# Designing a minibinder for an ACT domain-containing protein

The target is an ACT domain-containing protein from a marine sediment metagenome, and the sequence shown may be a single domain of it.

Target sequence: MVTGKRPFLLLVNEITYNDRQRLRELLTSIGVTLRRTSTPMTGPVEVMVEALEADLRRIEDVFRQVGTPIIEIQDIEVED

Starting binder: SNPPRILTRETHTAELENFLGSSEFQNSKISPADKKRMTEIGENLIKIATPKALSRALVVLDSALAAGESKDPAKRAEVPELLKELEEIEREQQ

Backbone model:
Amino acid sequence: MVTGKRPFLLLVNEITYNDRQRLRELLTSIGVTLRRTSTPMTGPVEVMVEALEADLRRIEDVFRQVGTPIIEIQDIEVED
Amino acid sequence: SNPPRILTRETHTAELENFLGSSEFQNSKISPADKKRMTEIGENLIKIATPKALSRALVVLDSALAAGESKDPAKRAEVPELLKELEEIEREQQ
Repeated sequence: MVTGKRPFLLLVNEITYNDRQRLRELLTSIGVTLRRTSTPMTGPVEVMVEALEADLRRIEDVFRQVGTPIIEIQDIEVED
Repeated sequence: SNPPRILTRETHTAELENFLGSSEFQNSKISPADKKRMTEIGENLIKIATPKALSRALVVLDSALAAGESKDPAKRAEVPELLKELEEIEREQQ
């Protein structure tokens, strides 16, 4: 049972398809669900994860390991 | 400190349109028939779905793209099941 997991939006400058697959594997290995990636026409790539806030530093390390460092972390809510 | 970013219906419809038109999706290894079905459902959901349903649909589509592009055949086999999930979301909105 995973208590306290919530969605975060991680902003990243650029992610190749191979980077995305590597991120998914590594994040899954530490119990973090990669929910989706969005590549808007302009601006950074947006990666949505479900995670504990306490894991955010580990998540940042994973992104650095892959070579796609996080430039910003945002809390998000979905309108009903 | 910063208030949460609110993901609105317009945010999700723009994102869904971008996904369906993206080179990653259009050039993916997902079968043409499945891509056609995903596109038809996505376009319908843009018209009728709530923001939460659009968010769920985007998660399913992103998972389908990742699964369809996987080197693992077991992961690629998940694509039909993810398409069924997308069909269920559409059914719920109609």

All structures and binding effects described here are predicted by computation, and none has been measured in a laboratory.

## R5F

What happens when R5, in the binder's first strand, becomes phenylalanine?

Result: The candidate is predicted to bind much more weakly than the starting design, which remains the baseline.

R5 forms a salt bridge with the target's E46, rests against L9, and pairs through its backbone with D75 and E77. Phenylalanine keeps the backbone groups but trades a flexible, charged side chain for a rigid, neutral ring. The candidate has no reliable modelled placement on the target, so lost charge and poor fit are only possible explanations.

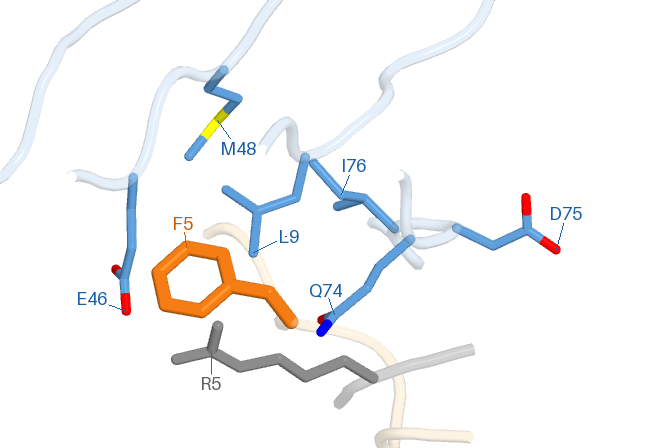
R5F near target residues L9, E46, D75 and I76, with the old side chain in gray, the new one in orange and the target's residues in blue. Each close-up shows one of several predicted models, with close polar atoms joined by dashes; some don't hold up in repeat predictions, and the text doesn't count them.

## E69Q

Does it matter if E69, in the binder's fourth helix, becomes glutamine?

Result: Computed binding stays about the same, and the baseline keeps E69.

Glutamate and glutamine both lie against the target's Y17. They have nearly the same shape, which suggests that this contact does not depend on a negative charge.

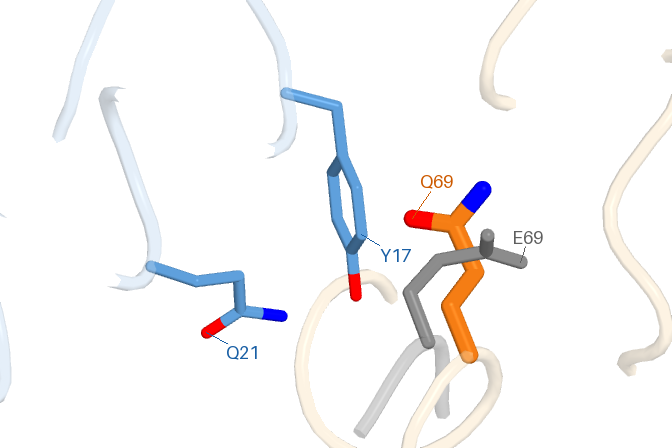
E69Q beside target residues Y17 and Q21.

## P51Y

How does tyrosine fare in place of P51, in the binder's fourth helix?

Result: The modelled interaction gets much weaker, so P51 stays.

The compact proline sits against E79 and D80, the end of the target chain. Tyrosine is far bulkier and lacks the ring that restrains proline's backbone. Either difference could matter, but its position on the target is too uncertain to tell.

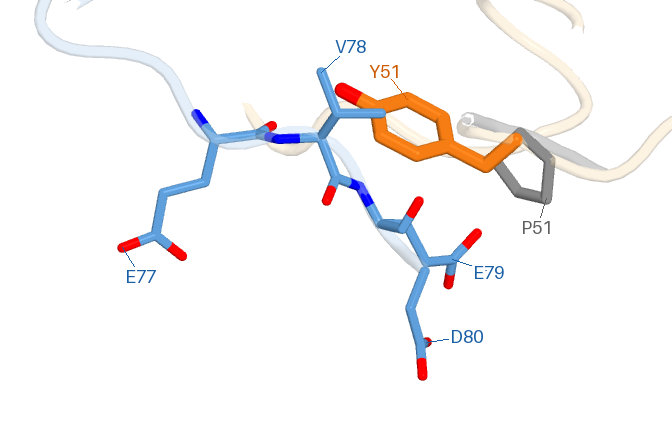
P51Y laid onto the earlier design's pose, near target residues E77, V78, E79 and D80.

## R5H and N18L

What follows from pairing R5H in the binder's strand with N18L in its first helix?

Result: Computed binding goes down sharply, and neither replacement is kept.

Histidine is shorter than arginine and mostly uncharged, so it is a poor substitute in the salt bridge to the target's E46. N18 only grazes the target's P40 and M41, and leucine removes its side chain's ability to form hydrogen bonds. No dependable complex emerges. The outcome resembles that of R5F, although N18L could also contribute.

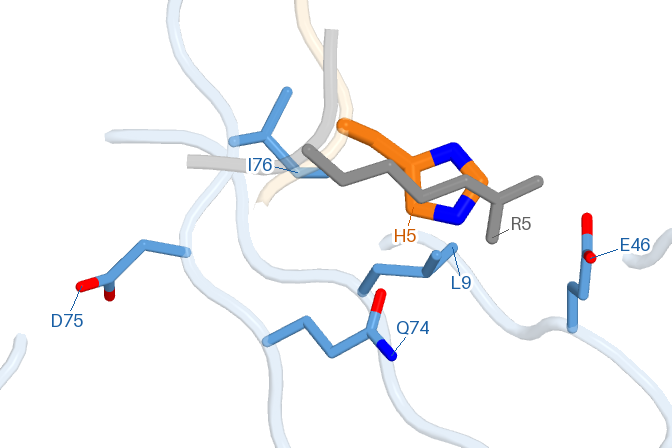
R5H near target residues L9, E46, Q74, D75 and I76.

## P4A

What does alanine do in place of P4, in the loop just before the binder's strand?

Result: This replacement is predicted to diminish binding greatly, leaving the baseline unchanged.

P4 lies along the target's D75, I76 and E77, the stretch with which the binder's strand pairs. Alanine offers less surface to cover it, which may be the cost, though the candidate's placement is too doubtful to confirm this.

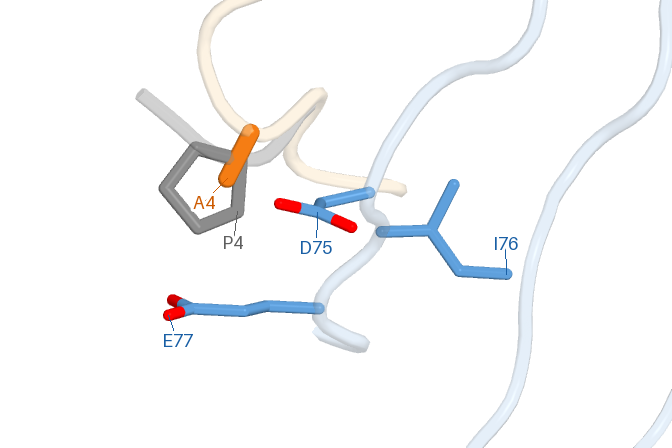
P4A beside target residues D75, I76 and E77.

## P51H

What if the binder's P51 becomes histidine?

Result: The candidate is predicted to bind far more weakly and is set aside.

Histidine is smaller than tyrosine and can carry a positive charge, which might suit the target's acidic E79 and D80. Yet it too yields no credible arrangement of the two chains. Polarity does not appear to make up for losing proline's fit.

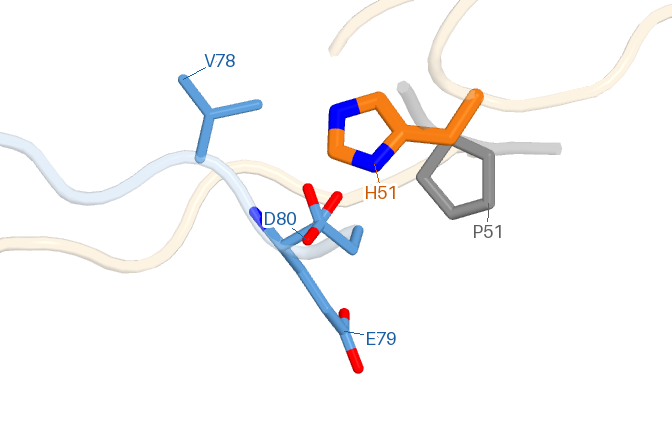
P51H near target residues V78, E79 and D80.

## P51F

And how does phenylalanine do at the binder's position 51?

Result: Computed binding falls steeply, and the baseline retains proline.

A purely hydrophobic ring in place of proline's contact with the target's E79 and D80 also leaves the complex unresolved. Three aromatic residues of differing polarity now behave alike, pointing to their bulk or to the loss of proline's backbone restraint.

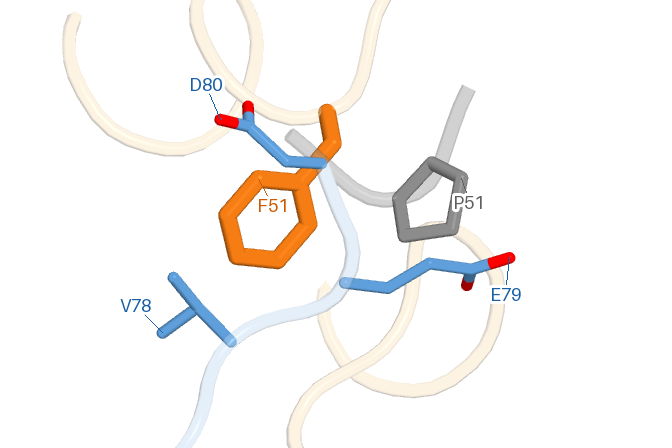
P51F near target residues V78, E79 and D80.

## T8R and A66T

What is the effect of T8R, just after the binder's strand, together with A66T in its fourth helix?

Result: The modelled interaction becomes far weaker, and both replacements are dropped.

T8 rests on the target's E79, while A66 only brushes Y17, R20, Q21 and R24. Arginine could in principle pair with E79, but it is much longer than threonine. At position 66, threonine adds a branch that helices tend to disfavor. Without a trustworthy model of the complex, the two effects cannot be separated.

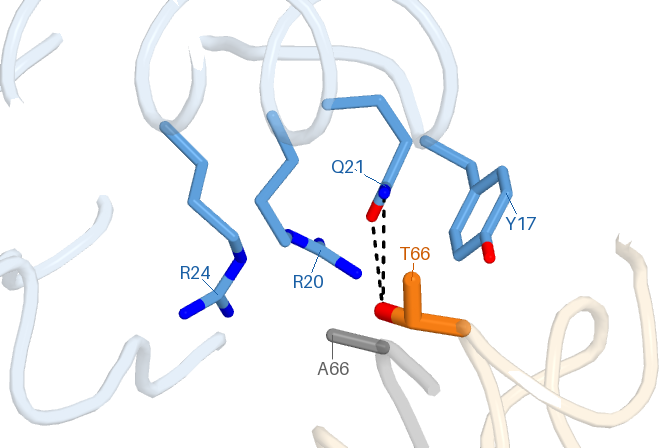
A66T near target residues Y17, R20, Q21 and R24.

## P4Q and R9I

How does the binder respond to P4Q and R9I, on either side of its strand?

Result: Together they are predicted to diminish binding severely, so the baseline holds.

P4 covers the target's D75 to E77, and R9, at the start of the first helix, makes a backbone hydrogen bond to E79. Isoleucine could keep that bond, but it removes a positive charge near the target's acidic tail. The candidate cannot be placed with confidence, and either replacement could be responsible.

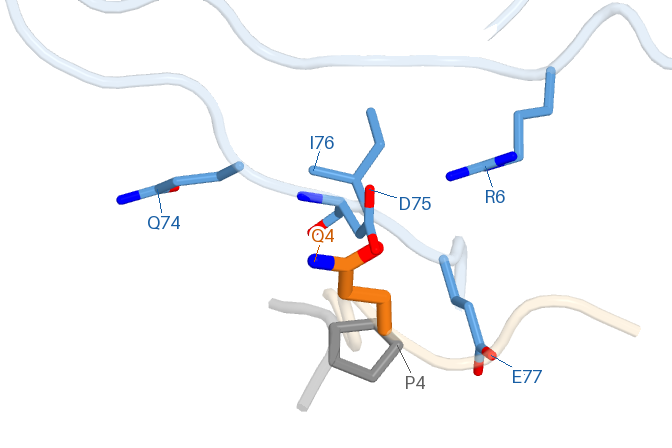
P4Q laid onto the earlier design's pose, near target residues R6, Q74, D75, I76 and E77.

## P51Y and L65E

What happens when P51Y is combined with L65E, further along the binder's fourth helix?

Result: Computed binding goes far down, and neither is carried forward.

L65 makes only glancing contact with the target's Y17 and R20, and a glutamate there might attract the arginine. However, P51's contact with E79 and D80 is again disturbed and the binding mode is uncertain. P51Y alone already gives a large predicted loss, so little can be learned about L65E.

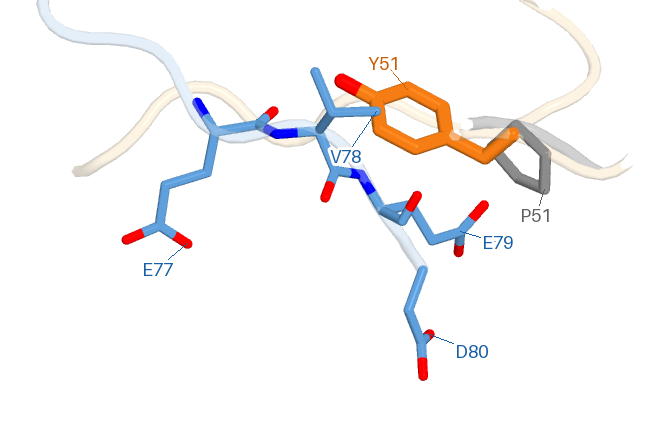
P51Y laid onto the earlier design's pose, near target residues E77, V78, E79 and D80.

## K52N

What changes when K52, in the binder's fourth helix, becomes asparagine?

Result: The candidate is predicted to bind more weakly, and K52 stays.

Lysine lies against the target's V78 and D80, offering a long hydrocarbon stem and a positive tip. Asparagine is short and neutral, so it probably suits this greasy and acidic pair less well. Its own contacts cannot be modelled reliably.

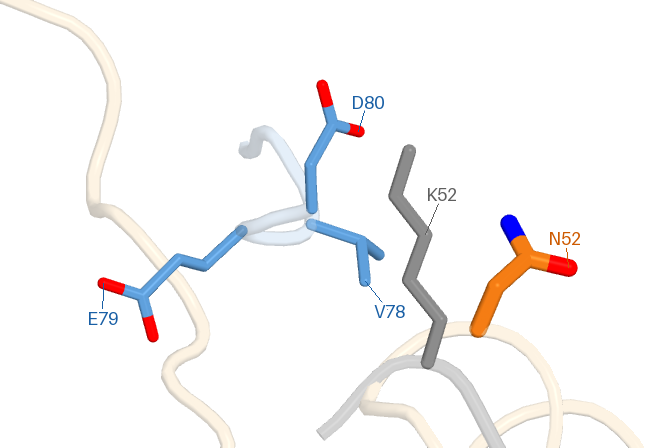
K52N near target residues V78, E79 and D80.

## H12N

How does asparagine compare with H12 in the binder's first helix?

Result: The modelled interaction gets weaker, so the baseline keeps histidine.

H12 presses against the target's V78. Asparagine can mimic some of histidine's hydrogen bonding but has no ring to cover a hydrophobic side chain. Lost packing is a plausible cause, though the candidate settles into no convincing position.

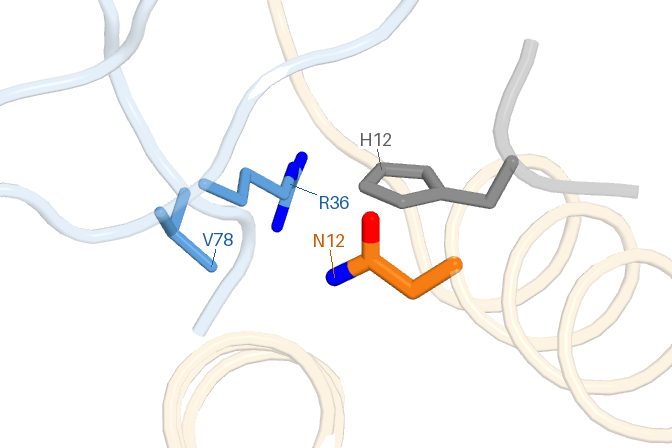
H12N near target residues R36 and V78.

## A66D

What does aspartate do in place of the binder's A66?

Result: This candidate is predicted to bind much more tightly and becomes the new baseline.

Alanine hardly reaches the target helix that carries Y17, R20, Q21 and R24. Aspartate forms a salt bridge with R24 and a hydrogen bond with Q21. Its carboxylate seems to turn a marginal contact into an anchor on a positively charged surface. The threonine tried earlier lacks that charge, although it came with T8R and is not a clean comparison.

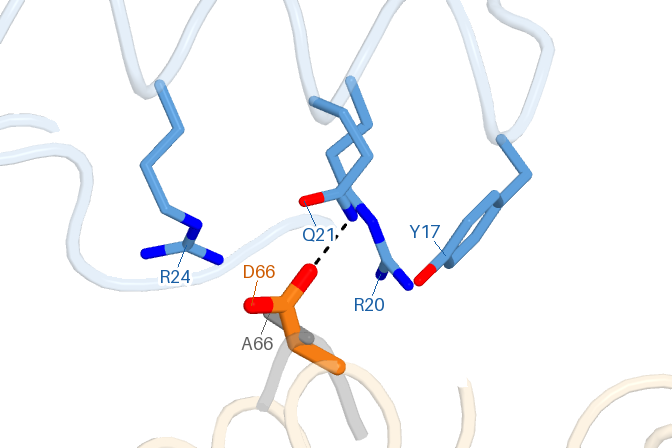
A66D near target residues Y17, R20, Q21 and R24.

## L7I

With D66 in place, what happens when L7 in the binder's strand becomes isoleucine?

Result: Computed binding drops greatly, and the A66D design remains the baseline.

L7 sits against the target's I76 and forms backbone hydrogen bonds with E77 and E79. Isoleucine is similarly hydrophobic and generally suits strands, but it branches closer to the backbone. Exact shape may matter here, although the candidate has no reliable placement and the contacts do not explain so large a change.

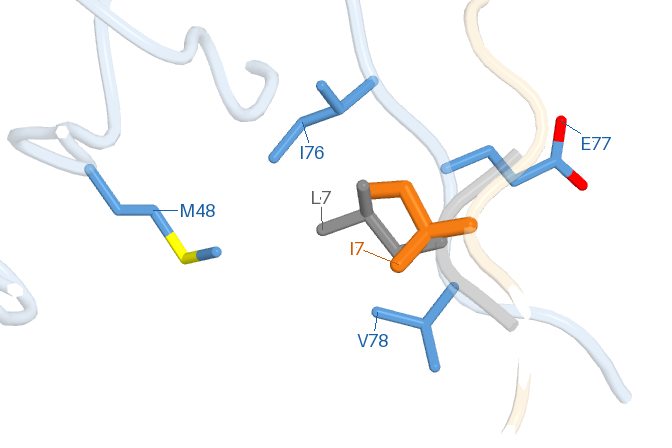
L7I laid onto the earlier design's pose, near target residues M48, I76, E77 and V78.

## P4K and S55D

What comes of P4K before the binder's strand, together with S55D in its fourth helix?

Result: The pair is predicted to boost binding, and both join A66D in the baseline.

K4 lies along the target's D75, I76 and E77 as proline did, so proline is not indispensable in this combination. S55 touches the target's V78 and makes a backbone hydrogen bond to R36. D55 keeps the V78 contact and exchanges that bond for salt bridges with R35 and R36.

Elsewhere, the binder's V59 now meets R36, D62 gains a hydrogen bond to T37, and D66 pairs with R20, while N18 loses a hydrogen bond to the backbone of T39. The new salt bridges offer an appealing explanation, but neither replacement is tested alone.

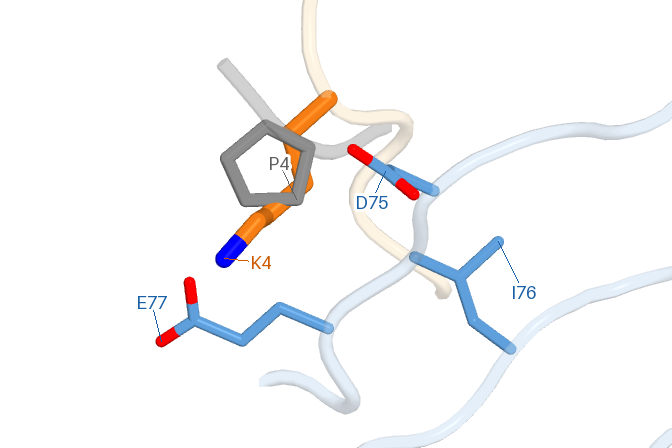
P4K beside target residues D75, I76 and E77.

## V59D

What if V59, one helical turn beyond the binder's D55, becomes aspartate?

Result: The modelled interaction gets stronger, and V59D enters the baseline.

Valine leans on the target's R35 and R36 without answering their charge. Aspartate stays against R35 and forms salt bridges with both, which probably accounts for the gain.

The binder's N18 regains its hydrogen bond to T39, D55 makes a backbone hydrogen bond to R36, and E15 no longer sits close to the like-charged E46. In exchange, K52 loses its packing against D80, and D62 loses a hydrogen bond to the backbone of T37.

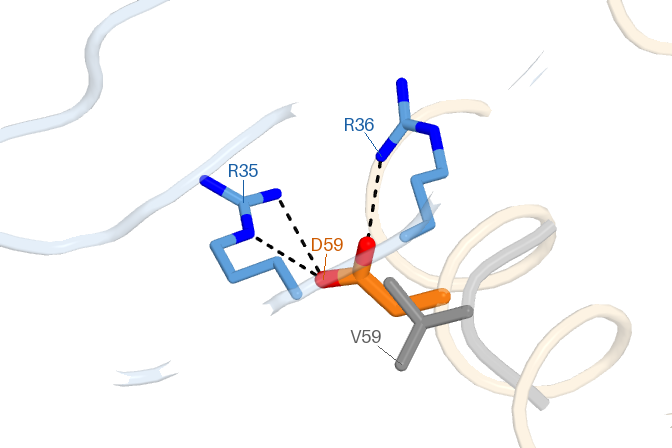
V59D beside target residues R35 and R36.

## What this target wants from a binder

The best design carries P4K, S55D, V59D and A66D. It is predicted to bind much more tightly than the start, with a confidently modelled interface.

Final binder: SNPKRILTRETHTAELENFLGSSEFQNSKISPADKKRMTEIGENLIKIATPKALDRALDVLDSALDAGESKDPAKRAEVPELLKELEEIEREQQ

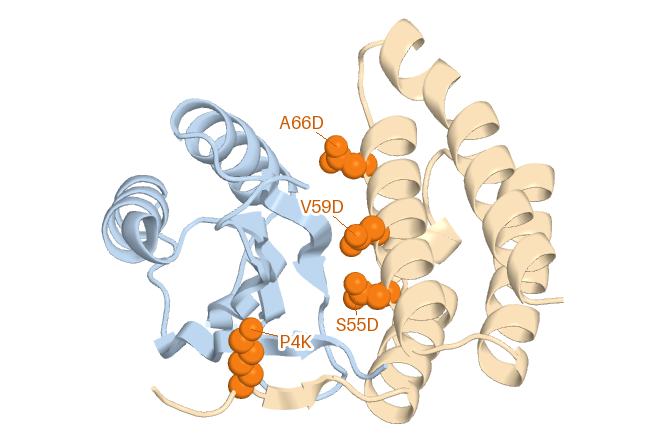
The whole final complex, with the target in pale blue, the binder in pale orange and the side chains that differ from the start as orange spheres.

The predictions favor an acidic face on the binder's fourth helix. D55 and D59 pair with the target's R35 and R36, D62 and D66 pair with R20, and D66 also hydrogen bonds to Q21. From the first helix, E15 adds a salt bridge to R36. Position 69 accepts glutamate or glutamine.

They also favor a binder strand paired with the target's D75 to E79, keeping R5 and L7. In the final model, R5 hydrogen bonds to Q74 and rests on I76 without its original E46 salt bridge, so its value may go beyond charge. Position 4 takes proline or, alongside D55, lysine. Around the target's V78 to D80, the preferred residues are H12 for its ring, P51 for its compact shape, and K52, which touches V78 and forms a salt bridge with D80.

The replacements to avoid, on these predictions, are aromatic rings at binder positions 5 and 51, alanine at 4, isoleucine at 7, and asparagine at 12 or 52.